# Reviewing a minibinder against an Aeromonas STAS/SEC14 domain protein

The binder covers a largely hydrophobic surface formed by two helical stretches and a neighbouring loop of an Aeromonas STAS/SEC14 domain-containing protein. All structures and binding outcomes here are computed predictions, with nothing measured.

Target sequence: MSFDKKHGEFIFNVQEHLVTCELIGPFNEEGMLAWIAQIKTVVNSLDGKRFCALVDHRQHQGVVLSALPHLQDIYGWLAQKNLVAIASLYSAKVLHHIALSCLSLTHPGHIQAFNDPQEAIAWLDAQYQAQ

Starting binder, 87 residues: NEEEEEEELEEKIVEVVKEAIELAKNFPISKRFDFPNYLANVFYFRKGSLKELYEELKKYVEEVKKDPSKIEDFYEFLKEKAEELSQ

The two are predicted to dock like this:
Amino acid sequence: MSFDKKHGEFIFNVQEHLVTCELIGPFNEEGMLAWIAQIKTVVNSLDGKRFCALVDHRQHQGVVLSALPHLQDIYGWLAQKNLVAIASLYSAKVLHHIALSCLSLTHPGHIQAFNDPQEAIAWLDAQYQAQ
Amino acid sequence: NEEEEEEELEEKIVEVVKEAIELAKNFPISKRFDFPNYLANVFYFRKGSLKELYEELKKYVEEVKKDPSKIEDFYEFLKEKAEELSQ
């Protein structure tokens, strides 16, 4: 097993009100904590402005179980910010339905999953304009 | 052919996952978050066939439909299996 597959990679981009994050590979606890730290850095740099998030899971391969409490904690932290909506991109059918179920149990109405990046962006823009 | 059989099995898995999540809606919020994550990790790290995993999941879903108290057994099964596979 290579180091790259165990750590997890992420790429952030901020353009206007849209924060885009691509997740690549499997994440261990260290990778999850690094991603969380970058989330906080990026969101804090928006200085309280409203934003939307696009999270691309299409190359994401899961997380180790010891990282689940950290994942739950960052969702709680984001709920206290000016996050308007989250669009999640998935490619695998079964993972898509698991992710939707997870989102619907904890964050209904603010988060949706998509297979098409253009649909995701259009939905986010609509959410942003509707306030 | 093999590609068509895998696609049909994946559709069945999607259905059983939807059923499992629906059954889990009555859990406290922490278990409702953990349950789908355990389920996802069982798929990510599985060492057996998708068909075998499907058959196990289907069995648990059907048992819970007959006796809702079995949902706790299903939760512990997924937790233990995800923990085994992640090591």

The binder's first helix lies against target K93, V94, H97, I98 and S101. Its second helix spans both helical stretches, from target Y75 and C102 to the loop at H60–V63, and its fourth touches target L65. Each variant is compared with the parent sequence, meaning the best design up to that point.

## 1. R32E and F45Y

For the R32E/F45Y variant, binding to the target probably deteriorates. In the parent, these second-helix residues are peripheral: R32 grazes target L105, and F45 grazes target Q61 and V63. The variant has no reliable placement, so the charge reversal and the added hydroxyl cannot be judged separately. Neither is kept.

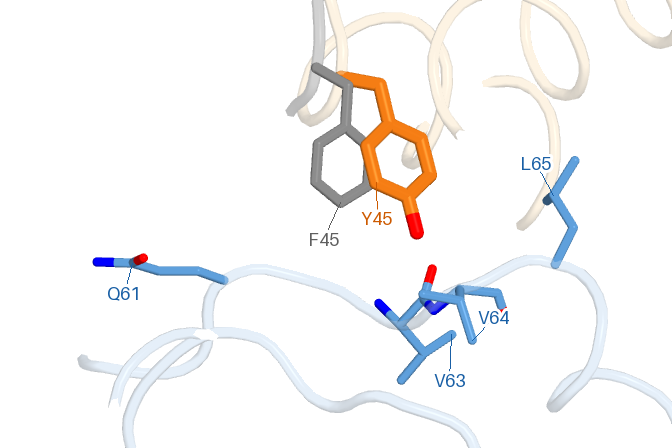
F45Y, overlaid on the parent's pose, near target Q61, V63, V64 and L65, with the old side chain gray, the new one orange and target residues blue. In every panel, a dashed line is a polar contact in that particular model; the text follows the consensus of the predictions, so the two can differ.

## 2. R32F and A40V

In terms of binding, R32F with A40V presumably makes the binder inferior to the parent sequence. Binder A40 rests against target I98, where a branched valine may not fit. The arginine beside target L105 is also gone, and the complex is too uncertain to assign blame.

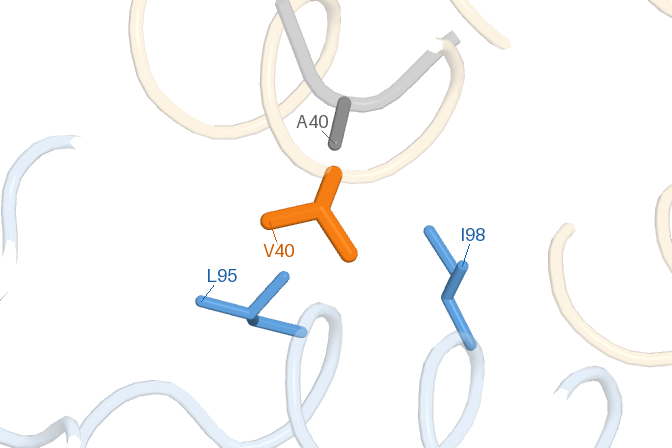
A40V beside target L95 and I98.

## 3. N41E

Against the target, the N41E variant is predicted to perform worse than the parent sequence. Binder N41 hydrogen-bonds to the backbone of target V63 and touches L65. With glutamate, no dependable pose emerges. Setting a negative charge against backbone and a nonpolar side chain is a plausible cause.

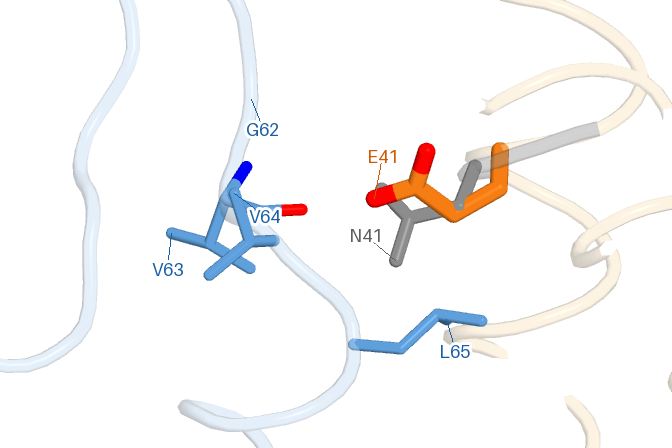
N41E beside target G62, V63, V64 and L65.

## 4. E7D and N41Y

The binder with E7D and N41Y should bind about as avidly as the parent sequence. Position 7, in the first helix, makes no lasting contact either way. Binder Y41 gives up the hydrogen bond to target V63 and lies against V64 and L65, so ring packing may compensate for the bond. The parent stays.

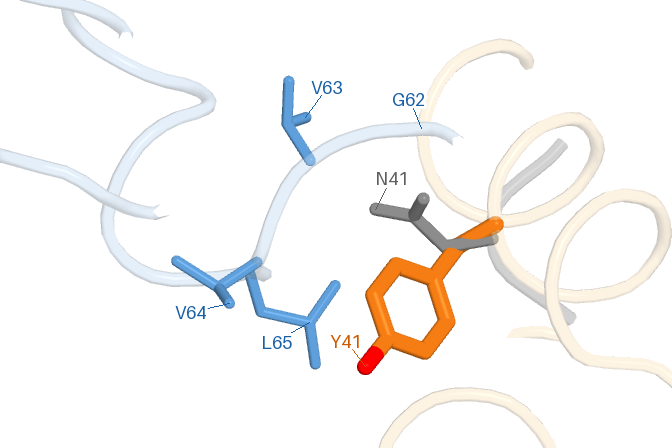
N41Y beside target G62, V63, V64 and L65.

## 5. P36A

For the P36A variant, binding probably persists unchanged. Alanine keeps the proline's contact with target C102 and adds L105, while binder Y44 loses touch with target L95. Proline is evidently dispensable at this second-helix position, but a small replacement offers no predicted gain and is not adopted.

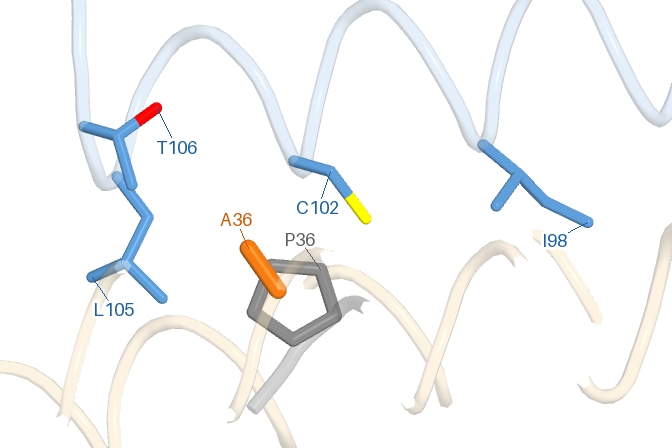
P36A among target I98, C102, L105 and T106.

## 6. D34Y and P36Y

D34Y with P36Y presumably makes the binder far superior to the parent sequence. Binder D34 only brushes target Q72, whereas Y34 rests on L68. Binder Y36 extends the proline's contact with target C102 to S101 and L105. Nearby, binder I29 now meets target L105, and binder S30 hydrogen-bonds to target Q72.

The rings probably bury exposed nonpolar surface on both helical stretches, though their separate shares are unknown. Both substitutions carry forward.

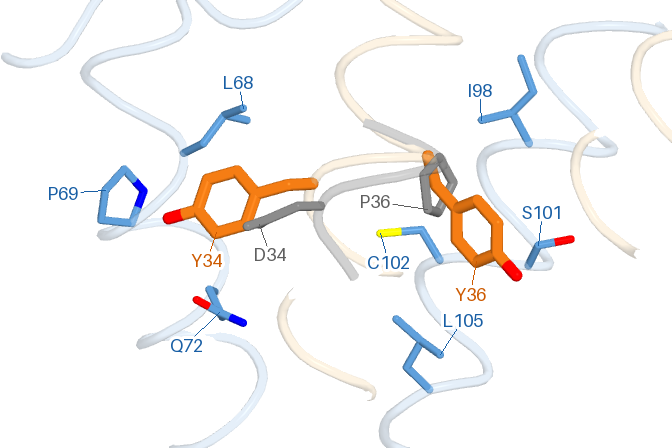
D34Y and P36Y among target L68, P69, Q72, I98, S101, C102 and L105.

## 7. Y36N and Y38V

The Y36N/Y38V variant is predicted to perform worse than the parent sequence. Binder N36 reaches only target C102, giving up S101 and L105, and V38 scarcely reaches target L65 and L68, which Y38 covers. Binder F33 also loses target L68 and C102. Despite small gains elsewhere, the shorter side chains seem to leave hydrophobic surface uncovered, and both tyrosines stay.

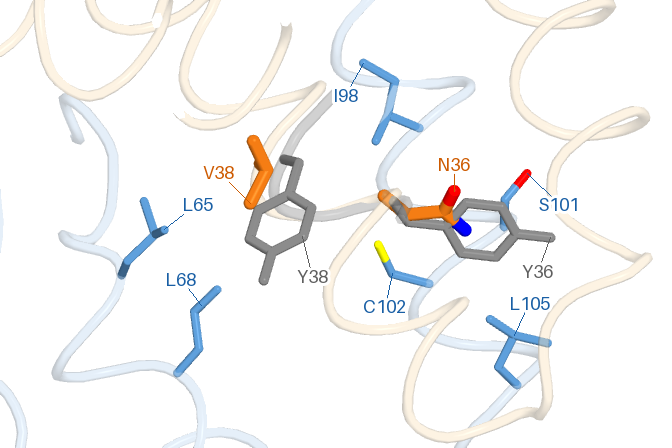
Y36N and Y38V among target L65, L68, I98, S101, C102 and L105.

## 8. K18Q and R32M

The binder with K18Q and R32M should bind far less avidly than the parent sequence. In the parent, first-helix K18 lies along target H97 and R32 along target L105. The variant removes both positive charges and cannot be placed with confidence. Every replacement of R32 so far has fared worse, but always alongside another substitution, so its importance remains an inference.

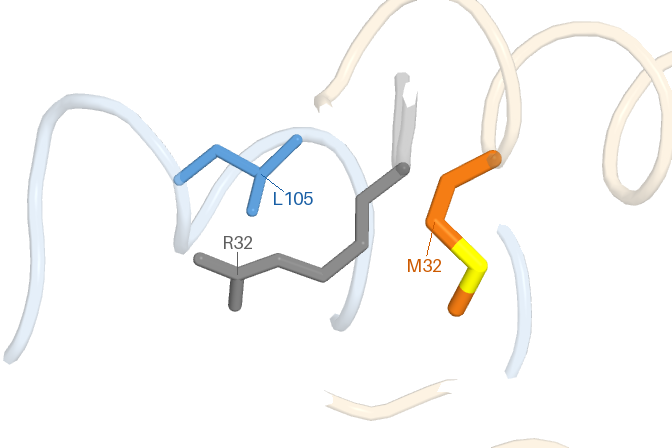
R32M, overlaid on the parent's pose, beside target L105.

## 9. N37M

For the N37M variant, binding probably deteriorates. Binder N37, in the middle of the second helix, touches target L68, and methionine reaches L71 and C102 as well. The contacts do not explain the decline: touching more hydrophobic residues does not guarantee a better fit. N37 stays.

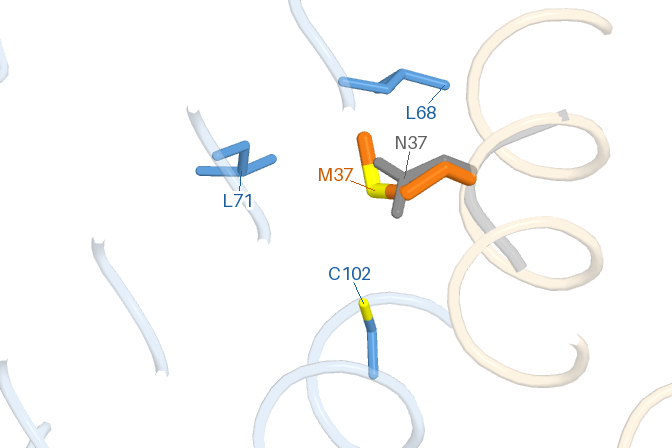
N37M among target L68, L71 and C102.

## 10. A40Q and Q87M

A40Q with Q87M presumably makes the binder far inferior to the parent sequence, and leaves its pose unresolved. Binder Q87, at the C terminus, has no stable target contact, so suspicion falls on position 40, against target I98. Both this result and the A40V variant suggest little room beyond a methyl group, although neither isolates the position.

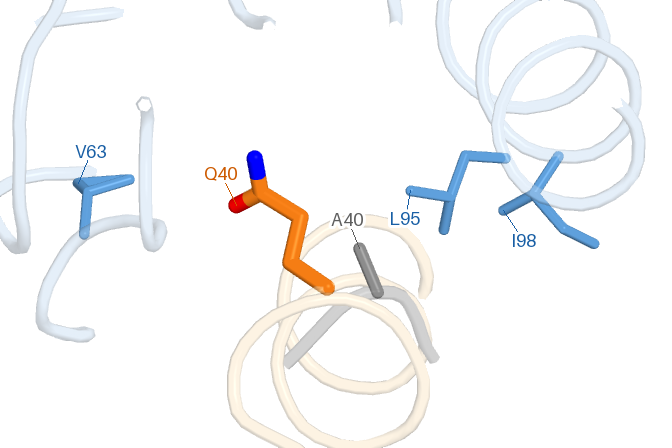
A40Q near target V63, L95 and I98.

## 11. N37L and N41F

The N37L/N41F variant is predicted to perform far worse than the parent sequence. It replaces the binder amides that touch target L68 and hydrogen-bond to the V63 backbone, and no trustworthy complex results. A ring at 41 was tolerated in an earlier parent, while methionine at 37 was unfavorable alone. That makes N37L a reasonable suspect without clearing N41F.

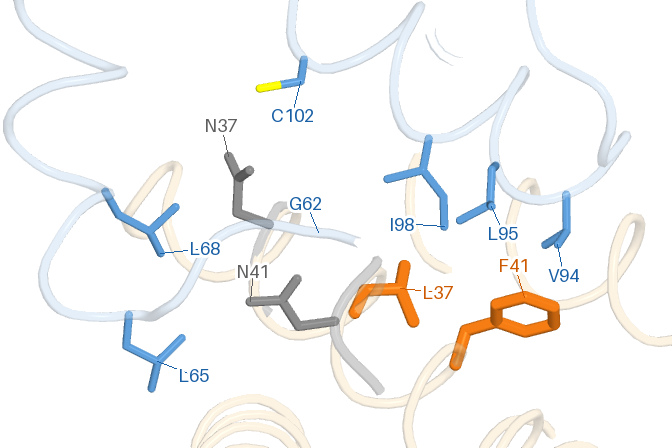
N37L and N41F, overlaid on the parent's pose, among target G62, L65, L68, V94, L95, I98 and C102.

## 12. F45L and Q87W

The binder with F45L and Q87W should bind about as avidly as the parent sequence. Binder F45 rests on target G62, whereas leucine only skims Q61. The terminal tryptophan finds new contacts with target P26, F27 and G62–V64. The changes may offset each other, or both may matter little. Neither is adopted.

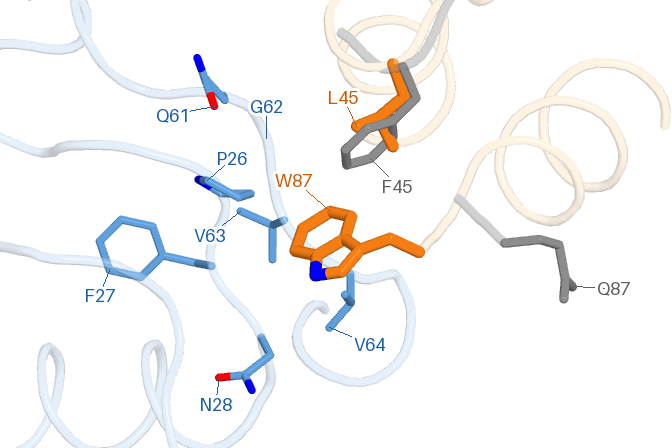
F45L and Q87W near target P26, F27, N28 and Q61–V64.

## 13. Y44T

For the Y44T variant, binding probably deteriorates. Binder Y44, near the end of the second helix, fits between the target's H60–G62 loop and L95. Threonine makes only glancing contacts there. Binder N41 also loses its bond to target V63, and binder F43 its contact with target I98. The short, polar side chain seems to underfill the site and loosen its neighbours.

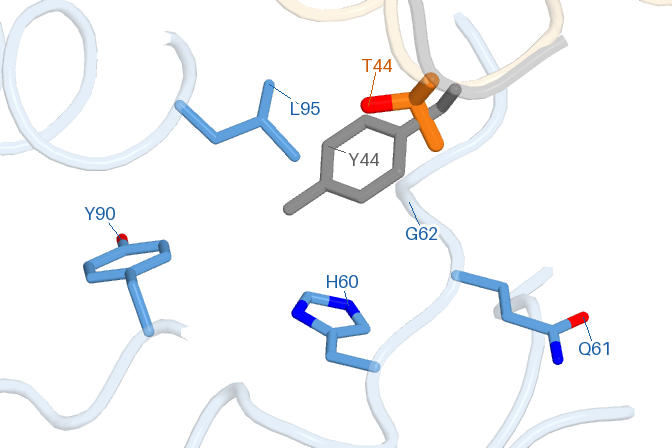
Y44T among target H60, Q61, G62, Y90 and L95.

## 14. I21R and F33Y

I21R with F33Y presumably makes the binder far inferior to the parent sequence. First-helix I21 covers target H97, I98 and S101, while binder F33 nestles among target L68, L71, Q72, Y75 and C102. A charge or a hydroxyl could be costly to bury in these largely nonpolar settings. The variant's placement is too uncertain to say which matters more.

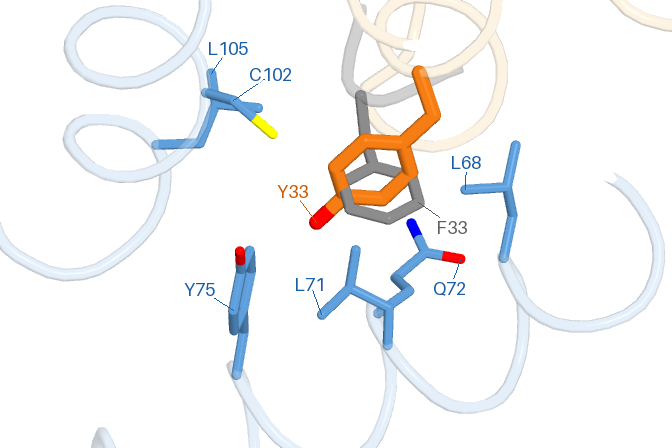
F33Y, overlaid on the parent's pose, among target L68, L71, Q72, Y75, C102 and L105.

## 15. F27L and Y34L

The F27L/Y34L variant is predicted to perform far worse than the parent sequence. Binder position 27, in a loop, has no persistent target contact, and L34 still touches target L68. However, two contacts that arrived with the tyrosines disappear: binder I29 with target L105, and the bond from binder S30 to target Q72. One or both rings may help position the start of the second helix, and both stay.

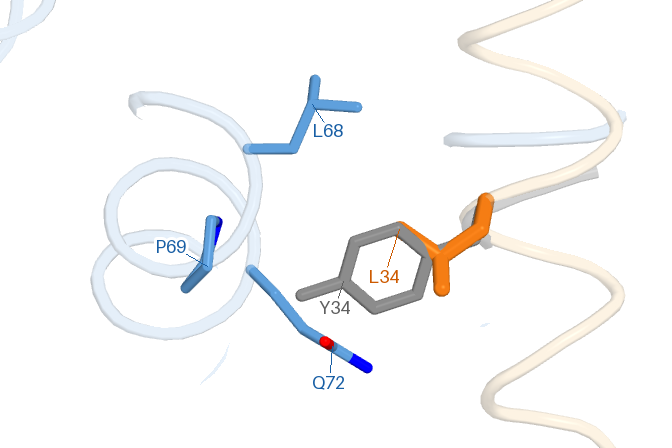
Y34L beside target L68, P69 and Q72.

## 16. V42I and Y44L

The binder with V42I and Y44L should bind more avidly than the parent sequence. Position 42 makes no sustained target contact before or after. Binder L44 keeps target H60, G62 and L95 and trades Q61 for the strand residue Y90, while binder F43 gains target L95.

Set against threonine, leucine suggests that this site needs nonpolar bulk but no ring. V42I could also contribute from within the binder, and both substitutions carry forward.

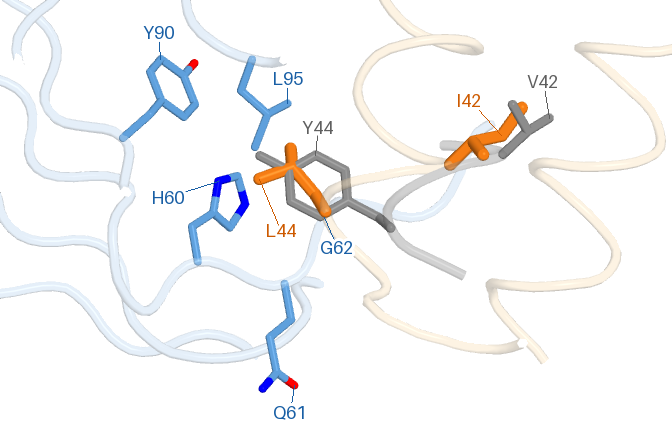
Y44L and V42I, with target H60, Q61, G62, Y90 and L95.

## 17. I29K

For the I29K variant, binding probably improves. At the start of the second helix, lysine preserves the isoleucine's contact with target L105 and adds a hydrogen bond to that residue's backbone. A long aliphatic chain with a donor at its tip plausibly suits this edge of the interface. At the helix's other end, binder F45 gains target V63, and binder R46 bonds to the backbone of target H60. I29K is kept.

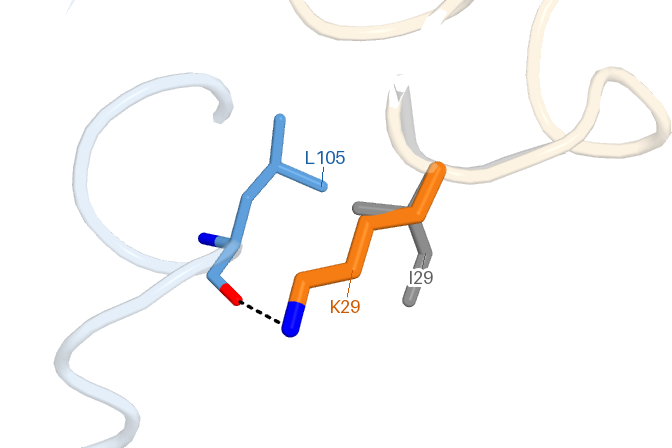
I29K beside target L105.

## The resulting design

The best design overall carries I29K, D34Y, P36Y, V42I and Y44L. It has a confidently modelled interface and is predicted to bind far better than the starting binder.

Final sequence: NEEEEEEELEEKIVEVVKEAIELAKNFPKSKRFYFYNYLANIFLFRKGSLKELYEELKKYVEEVKKDPSKIEDFYEFLKEKAEELSQ

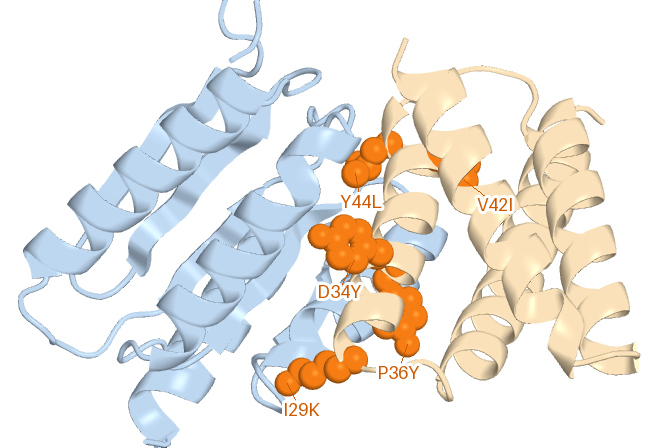
The final complex, with the target pale blue, the binder pale orange and side chains that differ from the start as orange spheres.

## What this target wants from a binder

The predictions favor a second helix that covers the target's nonpolar surface with closely fitted side chains. At one end this means aromatics: binder F33 among target L68, L71 and Y75, Y34 and Y38 over target L68, and Y36 over target C102 and L105. At the other, binder L44 suits the recess by target H60, Y90 and L95. Between them, small A40 and the amide N37 are preferred. Binder V17, I21 and F43 complete the hydrophobic cover of target V94 and I98, though V17 and F43 are never varied.

Around this core, the models favor hydrogen-bonding side chains: binder K29 to the backbone of target L105, S30 to target Q72, N41 to the target's V63 backbone, and R46 to its R58 and H60 backbone. Only the lysine is isolated as a gain, and N41 appears replaceable by tyrosine.

Single substitutions argue against methionine at 37, glutamate at 41 and threonine at 44. Paired ones add caution about enlarging A40, making I21 or F33 more polar, removing K18 or R32, and shrinking F27 or the tyrosines at 34, 36 and 38. Extra contacts alone, as with M37 or W87, do not ensure stronger predicted binding.